The target is a DUF6968 domain-containing protein from Alphaproteobacteria: MGTLCVERDIYCRRAGAWAKGNISVYQPFQDLKFDEKGDTWRCDISIEWQDFSCRKNHYGSNGYQALELALRLVPSLIAATDDFHKRNLALYSGDVILDSASLREFFHARLIGDV

The starting binder is an antibody Fv: VH: EVQLQQSGPELVQPGASVKISCKTSGYTITDYPMHWVKQSHGKSLEWIGGIIPVIDKTSYKQSFKDKATLTVDKSSSTAYMELNSLTSEDSAVYYCATDPGEYWGQGTLVTVSA VL: DILLTQSPAILSVSPGERVSFSCRASQSVSYYLHWFQQRINGSPRLLIEYAYFLKSGIPSRFSGSGSGTDFTLTINSVESEDIADYYCQQDLKLPLTFGSGTKLEIK

Folding the sequences together gives this model.
């Protein structure tokens, strides 16, 4: 993972106790792996709490697009987890439980099924 | 639940073409690049190429540049690989997989008969 | 092209034993090395990404280590369900390349 661009806390509950996790989005960069002409951009994402770890990325035709699409991918990655479905996630320790409504409000999510 | 469902087996004659489909569900097809991989019987895996659907960018292993064509139909959430001018050396199982290989199709057997 | 050499070709062990799979790259791939399991008649399954990050749903008996050119996949207590072929794969540079694989057999 490259240089950190932005990050925020996320909390996960285990056995009634909340612990701090992290969502990190890294500075977009030109990923020459796919592009002999050098106009393919990639933005990396890391999402972690206690025993969960997710590393993803998103591509774009420029750094702005790669970053924008990576940020929009974050809530989809959260919504796909068991901890989300079991209501074990929050924005603060025990406060603002993450569910479909709060993902739409605080992450501006467009979830599968919103169409 | 993410699924990659590939089209069924193909038995074809030398010189023919085949188009293998890989239909995606459980995620948005533009979220991840799609890779295609060849596995000859009893052999290791060989990368054919990949496509980044969001920017319609393709890359191929040099040996496959004149053999394979990768496309994506975003409206049907389906990726395709067309293999042309088939020879017996093209007989293999072909997989689609998401980058970085978290989800794989079930494989499509292509048999090129003499 | 980056060649990945896996050794040995076959590992034969008893249940409960600790095993290690070796993958050596012909040039540095940094941490861009991934491990896959393939059971007979199955598709590859991603176990470890970026040398040592265990994928969700993969048993904790699996771990990865290494960087640069030398990488190891370890199963700390082998179970019968682990019978499979194991492949390393690099995605630092195109073409993406896979190792020749190591077959795990359980006595």

The site combines exposed aromatics, Phe34 and Tyr59, with the basic residues Lys33, Arg42, Arg55 and Lys56 and the acidic Asp35 and Asp39. Target residues carry no chain label here, while binder residues are marked HC (heavy chain) or LC (light chain) and numbered sequentially along each chain.

Every structure and outcome below is computed, and nothing comes from a binding experiment. Each step is compared with the baseline, the best design so far.

## Step 1

What does HC T30N + LC L94T do?

Predicted binding is weaker, so the baseline stays. LC Leu94 in CDR-L3 rests against Lys33 and Phe34, whereas the smaller threonine reaches only Lys33. HC position 30 loses a faint contact with His58, and HC Ser59 trades its hydrogen bond to the Phe34 backbone for packing.

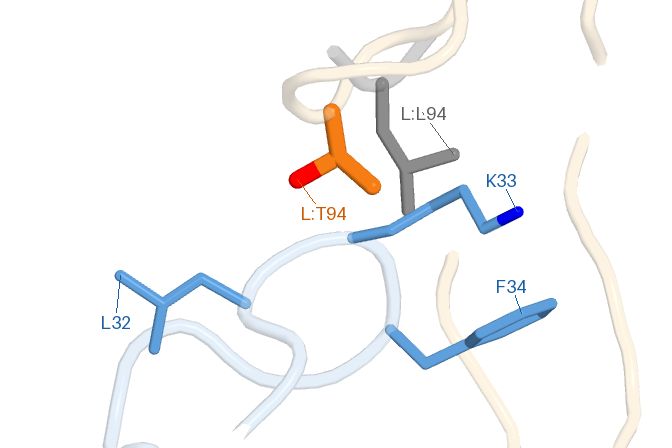
LC L94T is shown with the old side chain gray, the new one orange, and target Leu32, Lys33 and Phe34 blue. Throughout, dashed lines are the polar contacts of just the one model drawn; a bond that most other predictions lack is treated as absent in the text.

## Step 2

How does LC F53W + LC L94T fare?

It comes out about level and is not kept. Tryptophan lies against Arg55 as LC Phe53 does. LC Thr94 again misses Phe34 but now hydrogen-bonds to the Lys33 backbone, so losing that packing need not be costly in every combination.

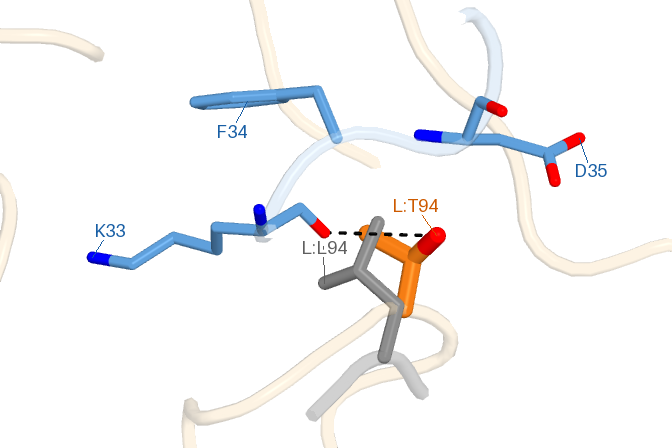
LC L94T appears beside target Lys33, Phe34 and Asp35.

## Step 3

What follows from HC S59D + LC Y50F + LC F53L + LC L94M?

The variant is inferior by the score and is dropped. Its pose is too uncertain to read contacts from. Chemically, phenylalanine lacks the hydroxyl with which LC Tyr50 can hydrogen-bond to Arg42, and leucine removes the aromatic face beside Arg55. Either loss may contribute.

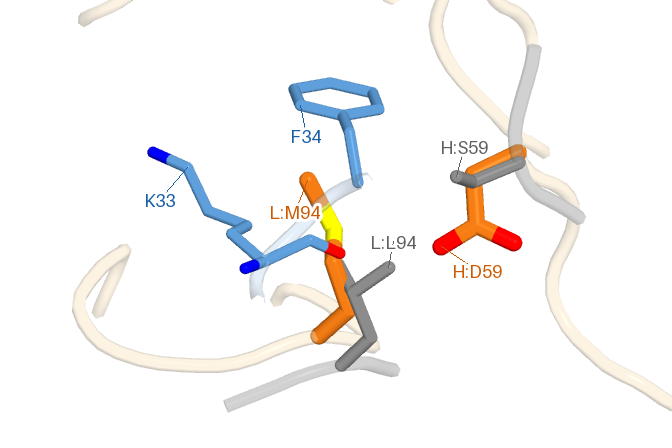
LC L94M and HC S59D are drawn with target Lys33 and Phe34.

## Step 4

What about HC K57A + HC S59F + LC L94Q + LC L96D?

Predicted binding is much weaker, and the baseline holds. No reliable pose emerges. Alanine cannot replace the salt bridge from HC Lys57 to Asp35, and glutamine puts a polar group where LC Leu94 meets the Phe34 ring.

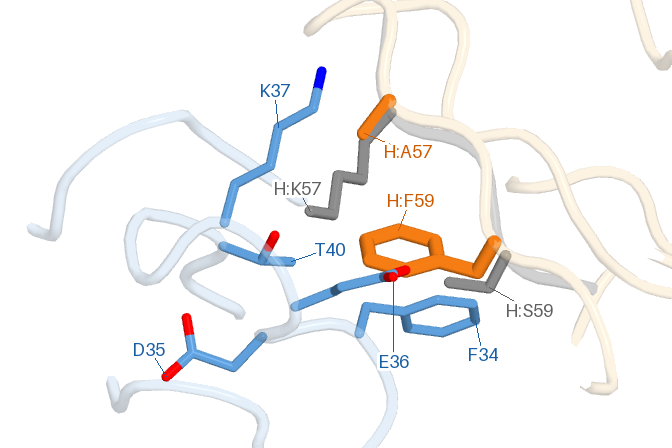
HC K57A and HC S59F appear with target Phe34, Asp35, Glu36, Lys37 and Thr40.

## Step 5

How does HC D31H + HC I55Y + LC E49W + LC F53D compare?

This set is predicted to be very damaging and is discarded. Its placement is uncertain. In the baseline, HC Ile55 of CDR-H2 fits against Thr40, Gly60 and Ser61, where tyrosine may be too bulky, though the other swaps could matter as much.

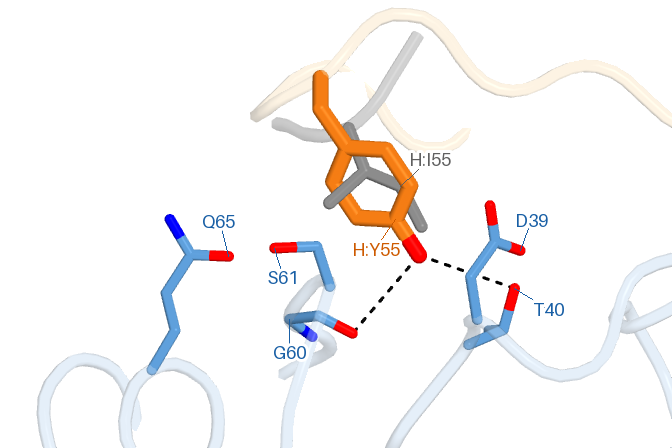
HC I55Y is shown among target Asp39, Thr40, Gly60, Ser61 and Gln65.

## Step 6

What happens with HC K57A + LC L94Y?

The pair is far inferior by the score and is set aside, without a dependable pose. The positive charge facing Asp35 is again removed, while a large ring replaces leucine beside Lys33 and Phe34. HC K57A recurs from step 4, which casts suspicion on it without isolating it.

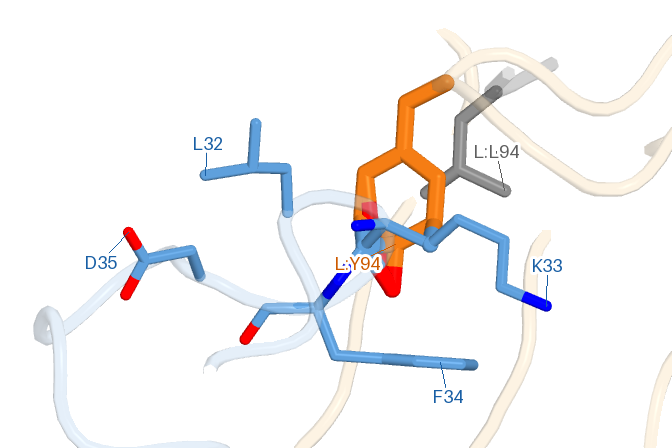
LC L94Y sits beside target Leu32, Lys33, Phe34 and Asp35.

## Step 7

Where does HC G26E + HC P33E + HC E102W + LC D91W lead?

Predicted binding is far weaker, so nothing is kept. The complex cannot be modelled confidently, but tryptophans cannot form the salt bridges from HC Glu102 to Lys56 and LC Asp91 to Lys33. Glutamate also brings charge to where HC Pro33 meets Phe34 and Tyr59.

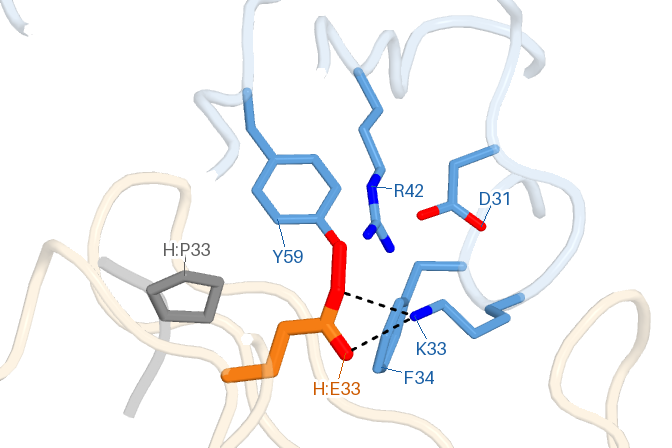
HC P33E is drawn with target Asp31, Lys33, Phe34, Arg42 and Tyr59.

## Step 8

What is the effect of HC V54T + HC E102R + LC E49Y + LC L96M?

By the score it is greatly inferior, and the baseline remains. With no trustworthy pose, one plausible cause is charge reversal, since arginine replaces the acidic partner of Lys56. Threonine also adds polarity where HC Val54 touches His58 and Tyr59.

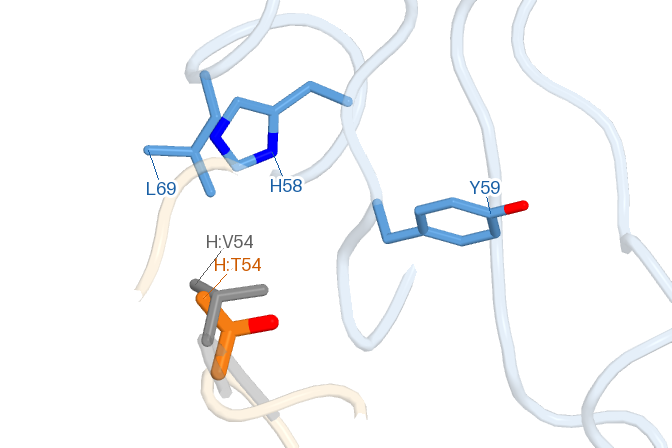
HC V54T, laid onto the earlier design's pose, appears with target His58, Tyr59 and Leu69.

## Step 9

How does HC T30A + HC I52M + HC D99S + LC Y50R turn out?

The swaps are predicted to be highly damaging and are left behind. The new contacts are unclear. Arginine in place of LC Tyr50 might repel Arg42, and flexible methionine may fit Phe34 and Tyr59 less well than branched HC Ile52.

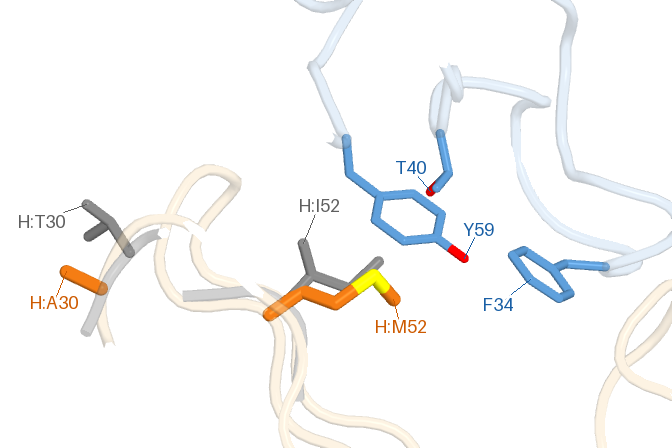
HC I52M and HC T30A are shown with target Phe34, Thr40 and Tyr59.

## Step 10

What comes of HC I52Y + LC F53Y?

Much weaker predicted binding rules the pair out, and the pose is unresolved. Tyrosine may crowd the space HC Ile52 fills against Phe34 and Tyr59, while the LC swap adds only a hydroxyl near Arg55.

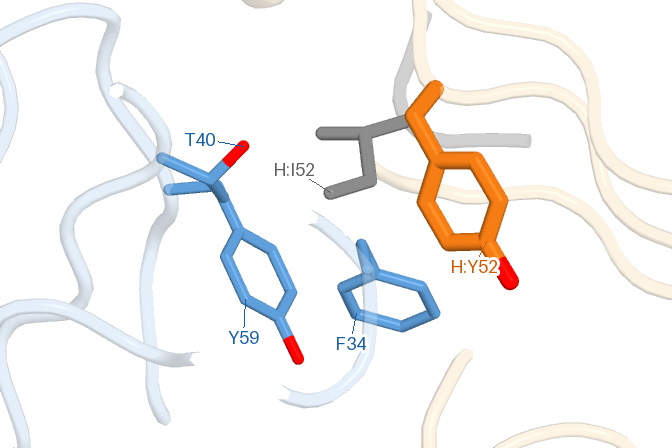
HC I52Y appears beside target Phe34, Thr40 and Tyr59.

## Step 11

What does HC S59T do alone?

It is predicted to be tolerated, with no clear change, so the baseline stands. The hydrogen bond from HC Ser59 to the Phe34 backbone gives way to packing on the same residue, suggesting that this bond is replaceable.

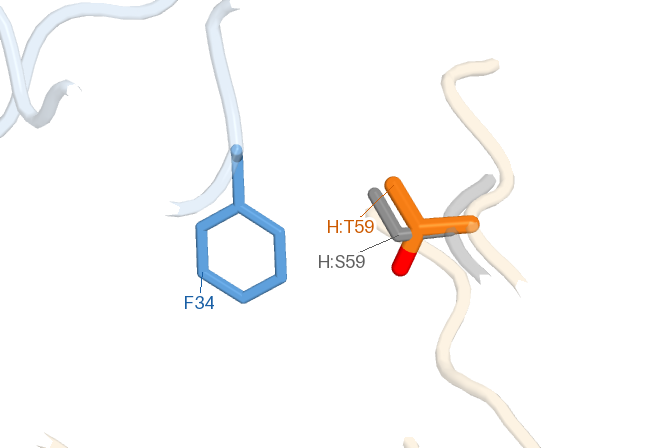
HC S59T is drawn next to target Phe34.

## Step 12

How does LC F53Y + LC L92K fare?

Predicted binding is stronger, and both swaps enter the baseline. LC Tyr53 in CDR-L2 keeps a ring against Arg55, and LC Lys92 only grazes Lys33, like the leucine before it. These contacts do not explain the gain. The result does point to HC I52Y as the likelier problem in step 10.

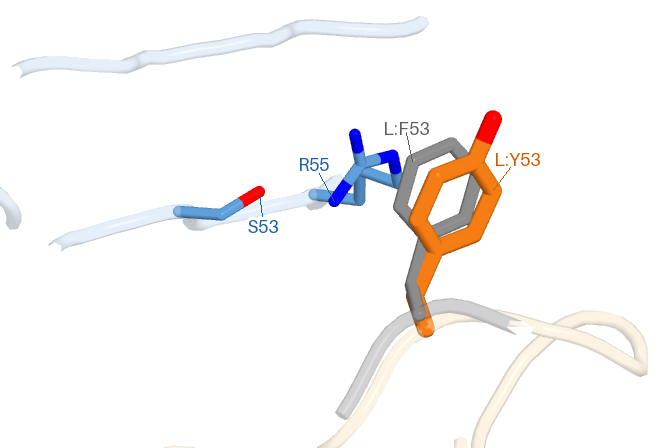
LC F53Y is shown with target Ser53 and Arg55.

## Step 13

What happens with HC Y32F + HC T58I + LC Y52I + LC K55M?

The variant is superior by the score, and all four swaps carry forward. In the outgoing baseline, HC Tyr32 of CDR-H1 only brushes Lys56, Leu73 and Leu77, whereas the less polar phenylalanine settles against the first two. LC K55M removes a positive charge close to Lys56.

Better packing and less repulsion could both help, even though LC Asp91 loses its salt bridge to Lys33. The other two positions make no lasting target contact before or after.

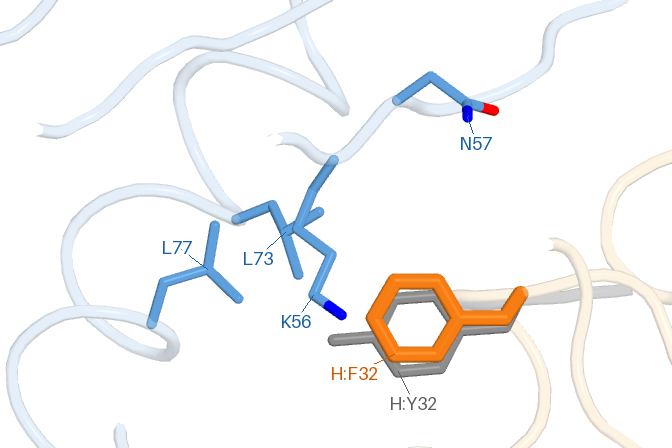
HC Y32F appears among target Lys56, Asn57, Leu73 and Leu77.

## Step 14

What about HC T28D + HC P33A + HC E102A + LC L96V?

This combination is predicted to be damaging and is not adopted. HC Ala33 still meets Tyr59, and HC Asp99 gains a hydrogen bond to it, but HC Ala102 cannot form the salt bridge to Lys56. That loss is a likely cause, as the other two swapped positions have little or no target contact.

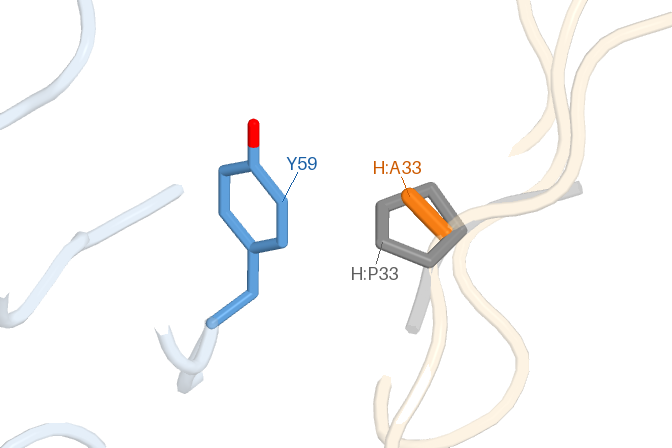
HC P33A is drawn beside target Tyr59.

## Step 15

What does HC P100K do alone?

The swap is predicted to be advantageous and joins the baseline. HC Pro100 in CDR-H3 has no stable target contact, while lysine hydrogen-bonds to the Arg55 backbone. That bond, perhaps helped by a less constrained loop, appears to outweigh the lost packing of HC Val54 on Tyr59.

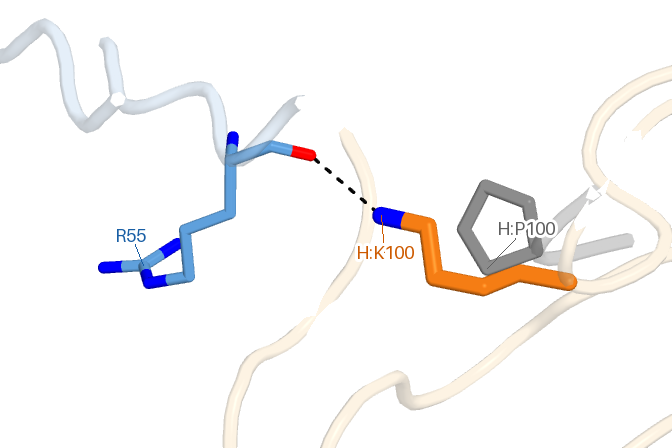
HC P100K is shown next to target Arg55.

## Step 16

How does HC I55R + HC K57Y + LC Y31W + LC Y53R compare?

Predicted binding is far weaker, leaving the baseline in place. HC Arg55 adds a salt bridge to Asp35 and hydrogen bonds to Thr40 and the Asp39 backbone. However, HC Tyr57 lacks the salt bridge that lysine now makes with Asp39, LC Trp31 loses a hydrogen bond to the Met1 backbone, and LC Arg53 brings like charge beside target Arg55. These costs seem to exceed the gains.

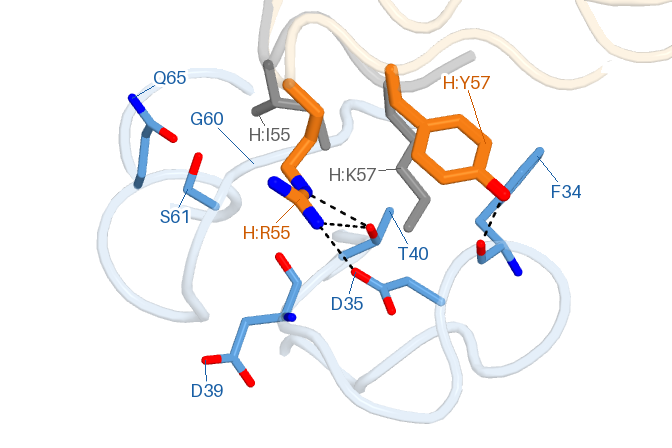
HC I55R and HC K57Y appear with target Phe34, Asp35, Asp39, Thr40, Gly60, Ser61 and Gln65.

## Step 17

What follows from HC D31F + HC S59K + HC D99S + LC L94V?

The design is far inferior by the score and is dropped. HC position 31 shifts its packing from Leu73 to His58. HC Lys59 pairs with Glu36 and leans on Phe34, while HC Lys57 stops packing there. LC Val94 retains both of leucine's contacts. These changes do not readily explain so large a drop.

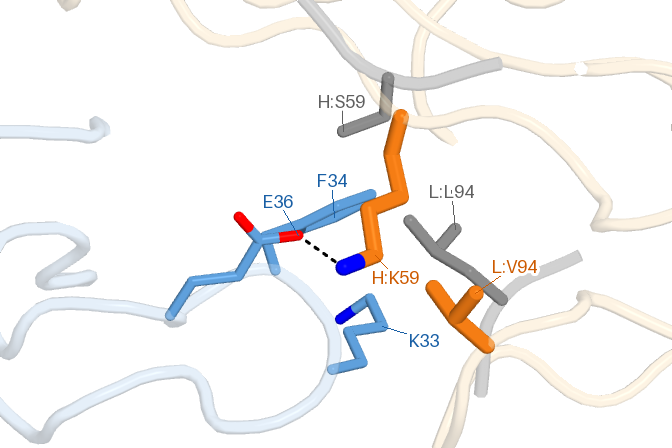
LC L94V and HC S59K are drawn with target Lys33, Phe34 and Glu36.

## Step 18

What comes of HC F32W + HC P33L + HC I52Q + HC K57F?

The set is predicted to be severely damaging and is not kept. HC Trp32 extends its packing to Leu77, and HC Leu33 stays on Tyr59. But polar HC Gln52 gives up Phe34 and Tyr59, HC Phe57 loses both the Asp39 salt bridge and the Phe34 backbone bond, and HC Ile55 leaves Thr40 and Ser61. A loosened CDR-H2 is the probable cause.

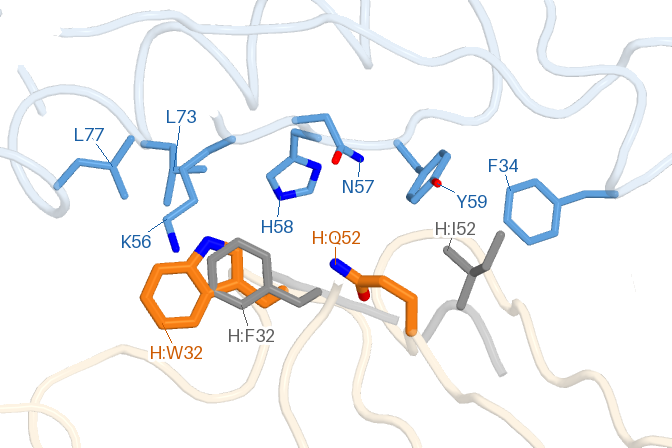
HC F32W and HC I52Q are shown with target Phe34, Lys56, Asn57, His58, Tyr59, Leu73 and Leu77.

## The resulting design

The best design is the baseline from step 15: VH: EVQLQQSGPELVQPGASVKISCKTSGYTITDFPMHWVKQSHGKSLEWIGGIIPVIDKISYKQSFKDKATLTVDKSSSTAYMELNSLTSEDSAVYYCATDKGEYWGQGTLVTVSA VL: DILLTQSPAILSVSPGERVSFSCRASQSVSYYLHWFQQRINGSPRLLIEYAIYLMSGIPSRFSGSGSGTDFTLTINSVESEDIADYYCQQDKKLPLTFGSGTKLEIK

It carries HC Y32F + HC T58I + HC P100K + LC Y52I + LC F53Y + LC K55M + LC L92K. Its predicted binding is far stronger than the starting design's, and its interface is modelled with confidence.

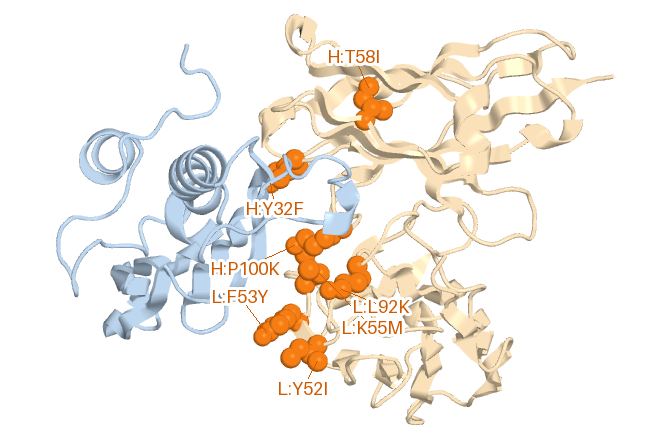
The whole final complex shows the target in pale blue and the binder in pale orange, with side chains that differ from the start as orange spheres.

## What does this target want from a binder?

The predictions favor compact hydrophobic side chains around Phe34 and Tyr59, supplied by HC Pro33, HC Ile52 and LC Leu94, with HC Val54 and HC Ile55 covering neighboring residues. They favor aromatics at HC Phe32, against Lys56 and Leu73, and at LC Tyr50 and LC Tyr53, against Arg55.

The preferred charges pair HC Lys57 with Asp39, HC Glu102 with Lys56, and LC Glu49 with Arg55. HC Lys100, which bonds to the Arg55 backbone, is the only gain isolated by a single swap.

The predictions argue against positive charge at LC positions 50, 53 and 55, bulky or polar replacements for HC Ile52, and removal of the charges at HC positions 57 and 102. Those warnings are inferred from combined swaps, in which added contacts often fail to make up for disturbing established ones.